# Tuning a minibinder against a Mesorhizobium PEGA domain-containing protein

The binder covers a patch of strands and loops on a PEGA domain-containing protein from an unclassified Mesorhizobium. This surface offers exposed strand backbone and a cluster of hydrophobic side chains bordered by acidic residues.

Target sequence, possibly one domain of the protein: MIVEYEANGRIIHIISDPVHAGVRNMMLNEYTGPNTVLDLPPLPKPLVQEKDWDTGEPRFNLDGTPKMISPGVDNQRCDISADYILDGVVTTRPVFDLPDEIELIADGVDIKTIPLPDPCDVRLDGEPMTLTGGSLDLTSDMPAEYTLELVQWPYLPKTIKVFAHASE

Starting minibinder, 70 residues: MRRRRVRRRGNLEVYAYEEEDEDGRPRTVLEIVYYKRRRSGRRYRLIVRTPTDRDLDEALDLALFVEDER

The predicted pose of the binder on its target:
Amino acid sequence: MIVEYEANGRIIHIISDPVHAGVRNMMLNEYTGPNTVLDLPPLPKPLVQEKDWDTGEPRFNLDGTPKMISPGVDNQRCDISADYILDGVVTTRPVFDLPDEIELIADGVDIKTIPLPDPCDVRLDGEPMTLTGGSLDLTSDMPAEYTLELVQWPYLPKTIKVFAHASE
Amino acid sequence: MRRRRVRRRGNLEVYAYEEEDEDGRPRTVLEIVYYKRRRSGRRYRLIVRTPTDRDLDEALDLALFVEDER
Repeated sequence: MIVEYEANGRIIHIISDPVHAGVRNMMLNEYTGPNTVLDLPPLPKPLVQEKDWDTGEPRFNLDGTPKMISPGVDNQRCDISADYILDGVVTTRPVFDLPDEIELIADGVDIKTIPLPDPCDVRLDGEPMTLTGGSLDLTSDMPAEYTLELVQWPYLPKTIKVFAHASE
Repeated sequence: MRRRRVRRRGNLEVYAYEEEDEDGRPRTVLEIVYYKRRRSGRRYRLIVRTPTDRDLDEALDLALFVEDER
């Protein structure tokens, strides 16, 4: 399997096995693009005993041992959106382990705290900002709804709806 | 006396100031006030506050940095 990825590990193209030898050579040896190309060898499937196509009978070698054949290969696991390349290794993108919704009281006193990576790019109703403290505290003094988007590579994007409710 | 910086961009007012943590050590706080407008003309605000290990000017510069997108 051939994986093309950007400097930050973002996967942009996957060529699944079986890969034609000419394509493999071109990508590994003749690639002139700006990205890096990773060659992930196919995974051999466990050997199975060969069976007669006509009868279904198991076949044997001349010495009486089971005749073992390869049933083919699998691709290495690599998902263009859920994975990225870290130090040449296919790695699952981290997720924000946070709720989809946050509720707070719009009294200027209630505080909801969210842990974040440092740094963390966010958008608040589309307004971009970068938070650098490893967490954030939310407060509000008027009832409203907000959309908080966490967009920090390599994390999978996360959207949180923030509901500020009136007191009582 | 604590230092304080303020910058504005669109619907954001961004404050950077120092406070003391539980151990009496100074730390920078980034406080972002987002103003949301309604059709009625009312302004609603959400305050986002985050302590940071960065200094005042660095915290402000990072918070307001926008990659050049087209």

The binder's fourth strand pairs with the target backbone at D137 and T139, while its other strands reach the target stretch from L124 to M129. All structures and binding changes here are computed predictions, with no measurement to confirm them. Each step makes a replacement in the incumbent, the best design so far, and is judged against it.

## 1. I47→G

Replacing binder I47 with glycine is predicted to destabilize the complex severely. I47 sits in the fourth strand and forms a backbone hydrogen bond with target T139, whereas the variant cannot be placed reliably on the target. Glycine has the same backbone bonding groups, so its flexibility is a likely cause. The starting design remains the incumbent.

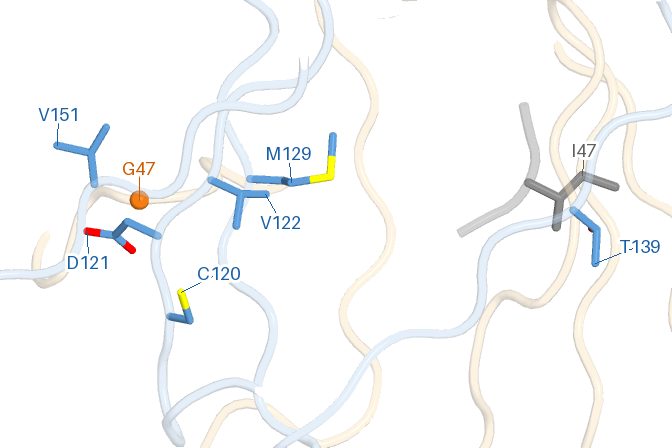
I47→G overlaid on the earlier pose, with the old side chain gray, the new residue orange, and target residues including V122, M129 and T139 blue. Here and below, any dashes link polar atoms that lie close in one sampled model; the text follows the consensus of the predictions, so the two can differ.

## 2. I47→A

Alanine at the same position is also predicted to be strongly destabilizing. Again no dependable pose emerges in which to look for the pairing with target T139. Alanine is less flexible than glycine but favors helices, which suggests that this position needs a side chain suited to a strand. I47 stays.

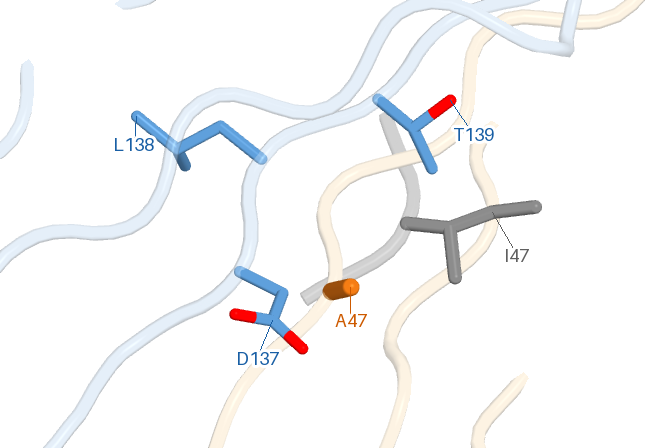
I47→A, with target D137, L138 and T139.

## 3. E31→D

Shortening E31 to aspartate in the binder's third strand leaves predicted stability about the same. Neither residue makes a persistent contact with the target. Elsewhere, binder V48 and T50 lose their packing against target L131, and binder T52 loses its hydrogen bond to the target T132 backbone, with no evident net cost. The replacement is not kept.

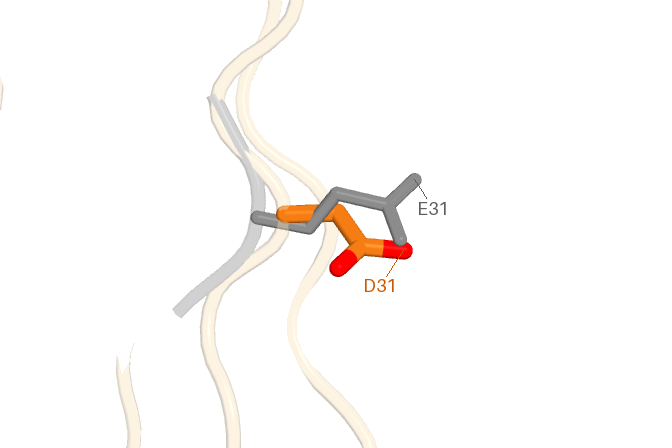
E31→D, with no target residue near enough to show.

## 4. T50→V

T50→V, in the binder's fourth strand, is predicted to stabilize the complex. Threonine rests against target L131 and hydrogen-bonds to the backbone of target S135; valine keeps only the L131 contact. Binder V48 also loses contact with L131, and binder T52 and R54 lose hydrogen bonds to the target T132 backbone.

The contacts alone do not explain the gain. Valine has nearly the shape of threonine, with a methyl in place of the hydroxyl, and may simply suit these hydrophobic surroundings better. V50 is carried forward.

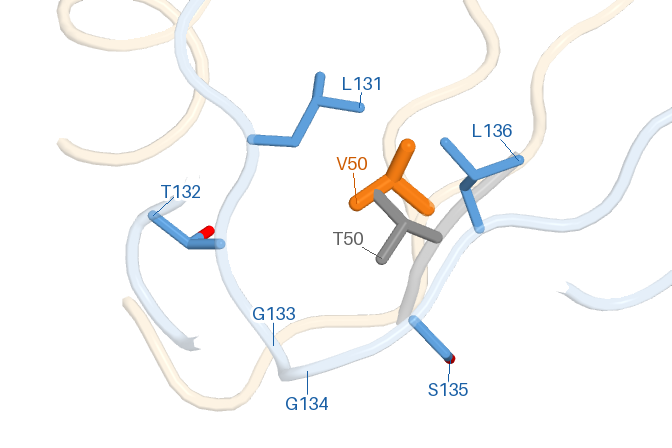
T50→V, with the target segment from L131 to L136.

## 5. Y44→P

Proline in place of Y44, in the loop before the binder's fourth strand, is predicted to stabilize the complex. Both residues lie against target M142 and A144. Next door, the backbone of binder R45 trades hydrogen bonds with target S140 and Y146 for bonds with D141, and binder N11 gains a hydrogen bond to target E127.

Proline may help shape the entry to the strand, or the loop may benefit from shedding a bulky ring. This variant becomes the incumbent.

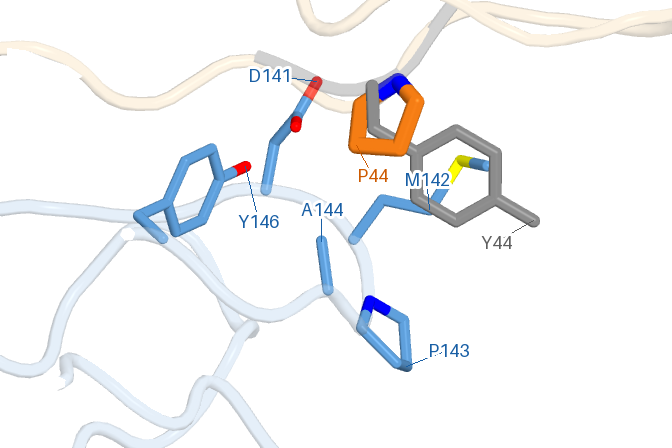
Y44→P, with target D141, M142, P143, A144 and Y146.

## 6. P51→R

The prediction for P51→R, in the binder's fourth strand, is a more stable complex. Proline only grazes target T132, G133, S135 and D137, whereas arginine forms a salt bridge with D137. Binder V50 gains contact with target L136. Meanwhile binder R49 gives up its own bridge to D137, T52 loses a hydrogen bond to target T132, and V66 leaves target P128.

Since the salt bridge effectively changes hands, the benefit may come from removing proline, which lacks a backbone NH and fits poorly in strands. R51 joins the incumbent.

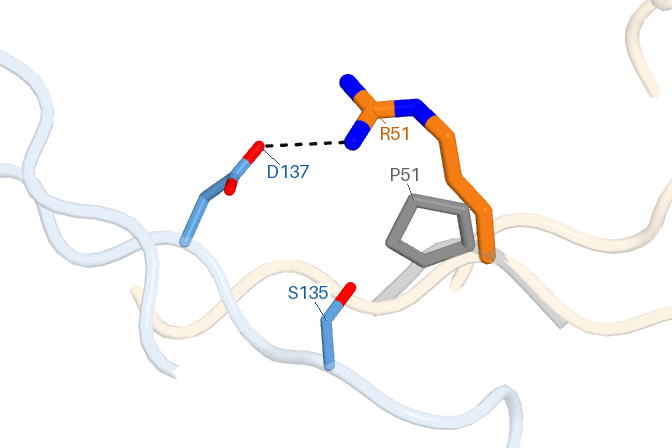
P51→R, with target S135 and D137.

## 7. R51→H

With histidine at binder position 51, predicted stability is essentially unchanged. The salt bridge to target D137 disappears, leaving only glancing contact with T132, G133 and D137. This supports the idea that the previous gain owes more to losing proline than to adding a charge. The incumbent keeps R51.

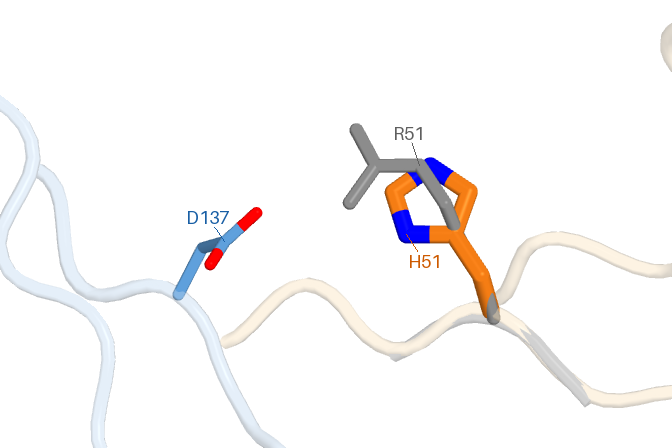
R51→H, with target D137.

## 8. R38→L

The binder loop replacement R38→L is predicted to be neutral. Arginine just brushes target M142 and P143, and leucine finds no lasting contact, so the added hydrophobic surface apparently has nothing to cover. The hydrogen bond from binder N11 to target E127 also drops out. R38 stays.

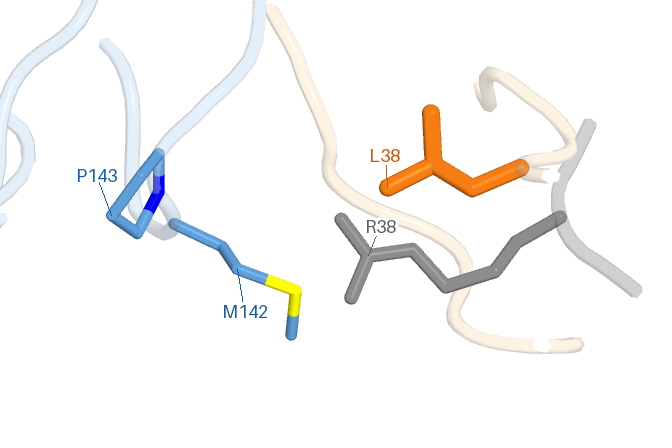
R38→L, with target M142 and P143.

## 9. L46→N

L46→N, in the binder's fourth strand, is predicted to destabilize the complex greatly. Leucine nestles among target L124, L138 and Y146, while the asparagine variant has no reliable bound arrangement. The side chains are similar in size, so polarity is the probable problem: an amide would have to give up water to enter a largely nonpolar site. L46 is retained.

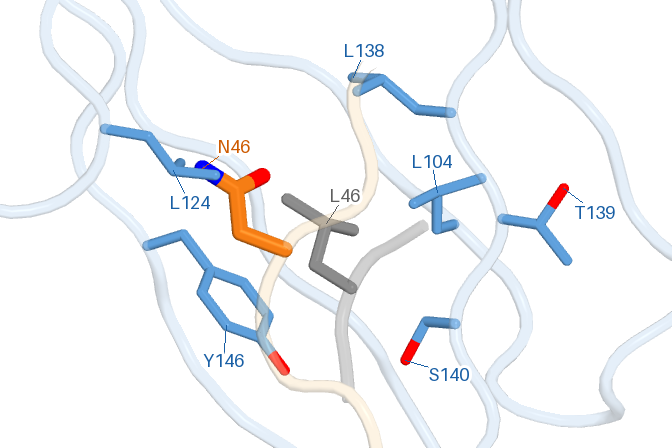
L46→N overlaid on the earlier pose, with target residues including L124, L138 and Y146.

## 10. I32→K

A large destabilization is predicted for I32→K in the binder's third strand. Isoleucine covers target M129; lysine instead lies against L131 and hydrogen-bonds to the T130 backbone. Binder V48 regains contact with target L131, but binder R9 loses its salt bridge to target E127, along with its hydrogen bond and packing at P128.

The new contacts apparently cannot repay the lost M129 packing, the disruption at R9 and the cost of a charge beside hydrophobic residues. The incumbent keeps I32.

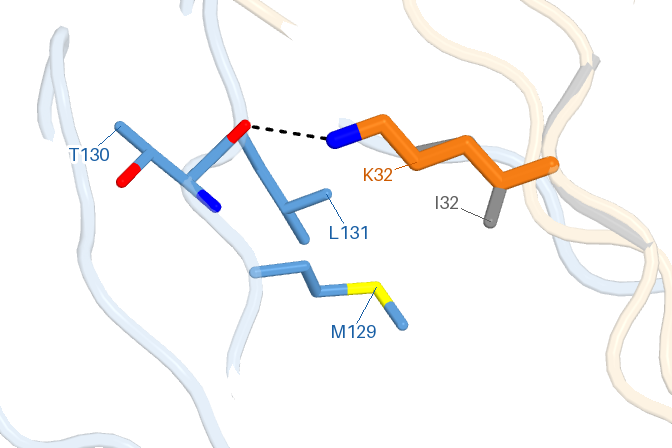
I32→K, with target M129, T130 and L131.

## 11. N11→F

Phenylalanine at binder loop position 11 is predicted neither to stabilize nor to destabilize the complex appreciably. Asparagine hydrogen-bonds to target E127, which the aromatic ring only skims. That bond seems to contribute little, as is common where water can substitute for a polar partner. N11 stays.

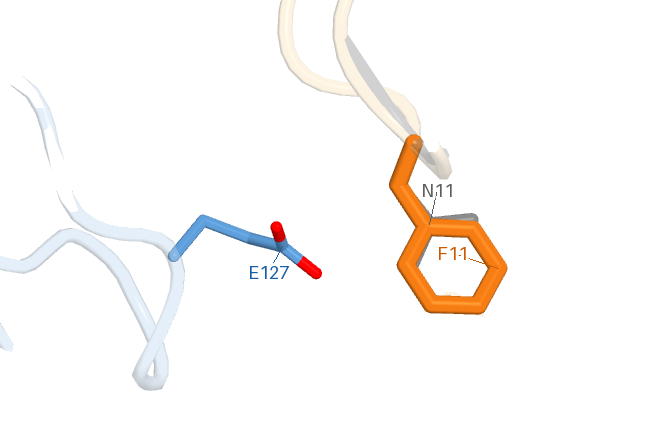
N11→F, with target E127.

## 12. P44→T

Changing binder P44 to threonine leaves the complex about as stable in the prediction. Threonine keeps the contacts with target M142 and A144 and adds a hydrogen bond to Y146. The binder R45 backbone returns to target S140 and Y146 and loses its pairing with the D141 backbone. Binder N11 and R42 also release target E127 and M142, respectively.

Much of the rearrangement from step 5 is thus undone without penalty, suggesting that replacing tyrosine with something smaller matters more than proline itself. P44 remains.

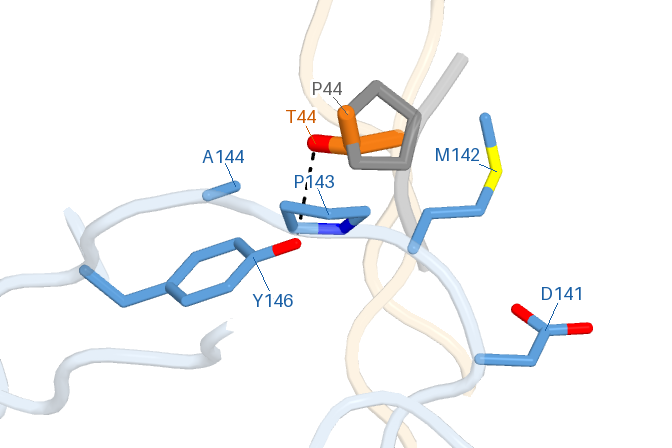
P44→T, with target D141, M142, P143, A144 and Y146.

## 13. L62→A

Trimming L62 to alanine in the binder's helix has little predicted effect on stability. Both residues sit against target T130 and make a backbone hydrogen bond with it. Alanine is enough to preserve these interactions, so the rest of the leucine appears dispensable. The incumbent is unchanged.

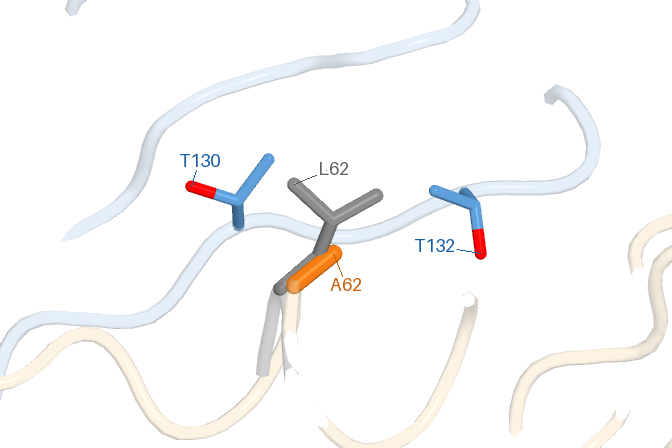
L62→A, with target T130 and T132.

## 14. R43→Y

Predicted stability holds level with R43→Y in the binder loop. Either side chain makes only marginal contact with target M142, which probably explains the indifference to such different chemistry. Binder V66 regains contact with target P128, without a clear benefit. R43 is kept.

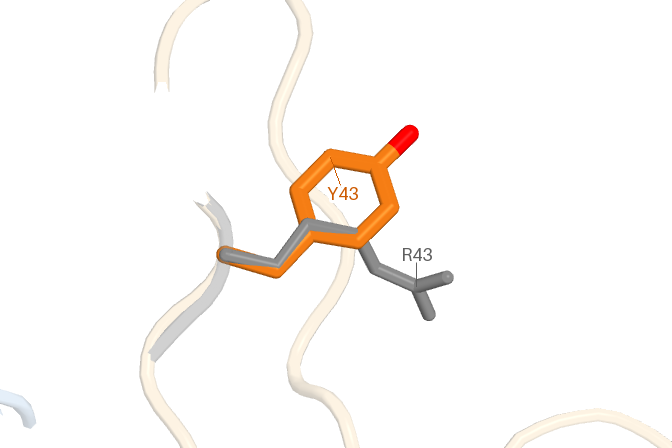
R43→Y, with no target residue within drawing range.

## 15. R51→F

Phenylalanine at binder position 51 is predicted to make no real difference to stability. Like histidine, it gives up the salt bridge and only grazes target T132, G133 and D137. Charged, polar and nonpolar residues all perform similarly here, strengthening the inference that proline is a liability at this strand position. R51 stays.

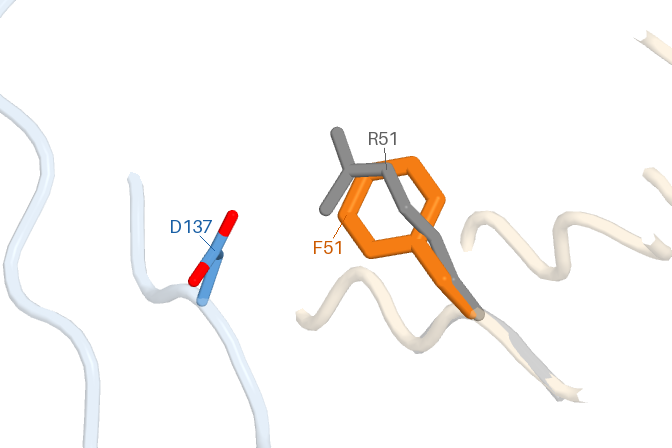
R51→F, with target D137.

## 16. R45→K

R45→K, at the start of the binder's fourth strand, is neutral for predicted stability. Lysine preserves the backbone hydrogen bonds and packing with target D141 but not the salt bridge, despite its positive charge. The charge pair therefore looks optional. The replacement is not adopted.

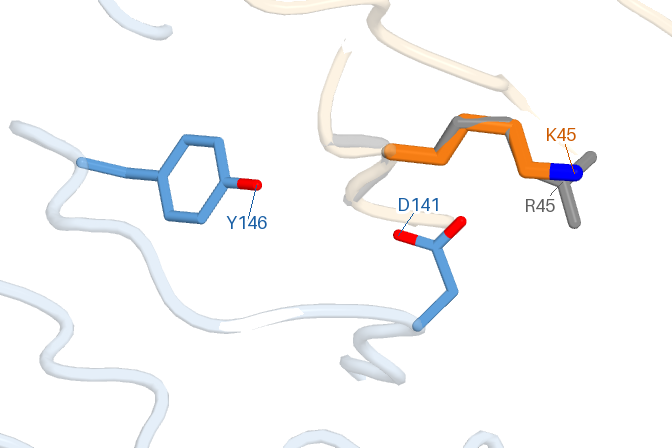
R45→K, with target D141 and Y146.

## 17. V48→I

Enlarging V48 to isoleucine in the binder's fourth strand gives a complex of similar predicted stability. Both side chains press against target L136 and L138. The site seems to have room for the extra carbon, but offers it no new partner. The incumbent keeps V48.

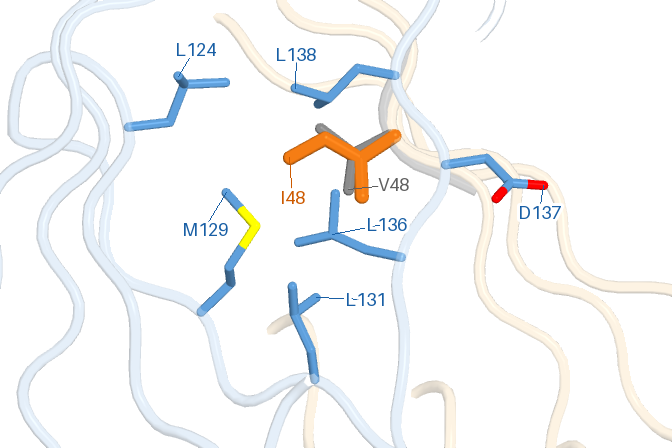
V48→I, with target residues including M129, L131, L136 and L138.

## 18. I47→T

Threonine in place of binder I47 is predicted to leave stability about where it is. The backbone hydrogen bond with target T139 survives, and binder R49 recovers its salt bridge to target D137.

Threonine and isoleucine both branch at the β-carbon and favor extended backbones, unlike glycine and alanine. Taken together, the variants suggest that strand preference matters more here than hydrophobicity. I47 is retained.

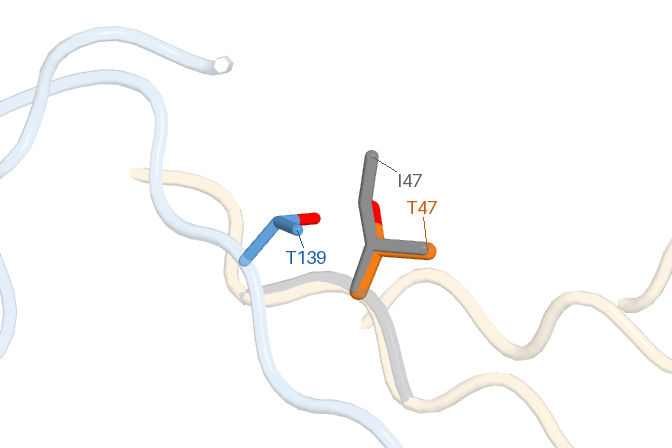
I47→T, with target T139.

## The resulting design

The best design overall carries T50→V, Y44→P and P51→R, which together are predicted to stabilize the complex greatly relative to the start.

Final sequence: MRRRRVRRRGNLEVYAYEEEDEDGRPRTVLEIVYYKRRRSGRRPRLIVRVRTDRDLDEALDLALFVEDER

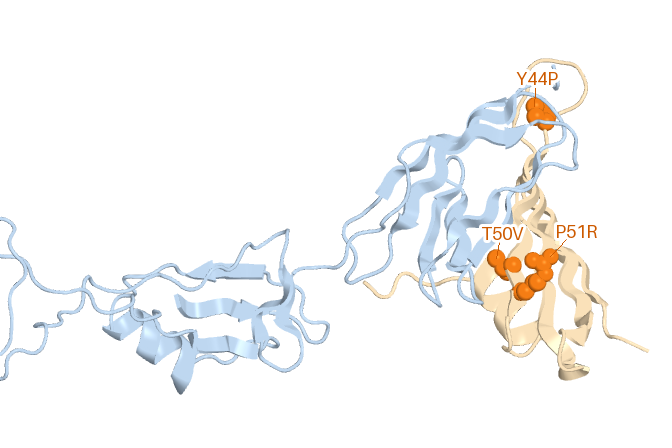
The whole final complex, with the target pale blue, the binder pale orange and the side chains that differ from the start as orange spheres.

## What this target wants from a binder

The predictions favor a well-formed binder strand paired with the target backbone at D137, T139 and D141. Binder position 47 does well with a β-branched residue, isoleucine or threonine. At position 51, arginine, histidine and phenylalanine are comparable alternatives to proline, and at position 44 a compact proline or threonine is favored over tyrosine.

Hydrophobic side chains appear to carry much of the remaining interface. The favored arrangement has binder L46 against target L124, L138 and Y146, valine or isoleucine at 48 against target L136 and L138, V50 against target L131 and L136, and I32 over target M129. Binder Y34 and K36 also contact the target around D125 and Y146, but their preferences are untested.

The salt bridges from binder positions 45 and 51 look expendable individually, and the replacements tried at 11, 31, 38, 43 and 62 change little. The predictions argue most strongly against glycine or alanine at 47, a polar residue such as asparagine at 46, and a charged one such as lysine at 32.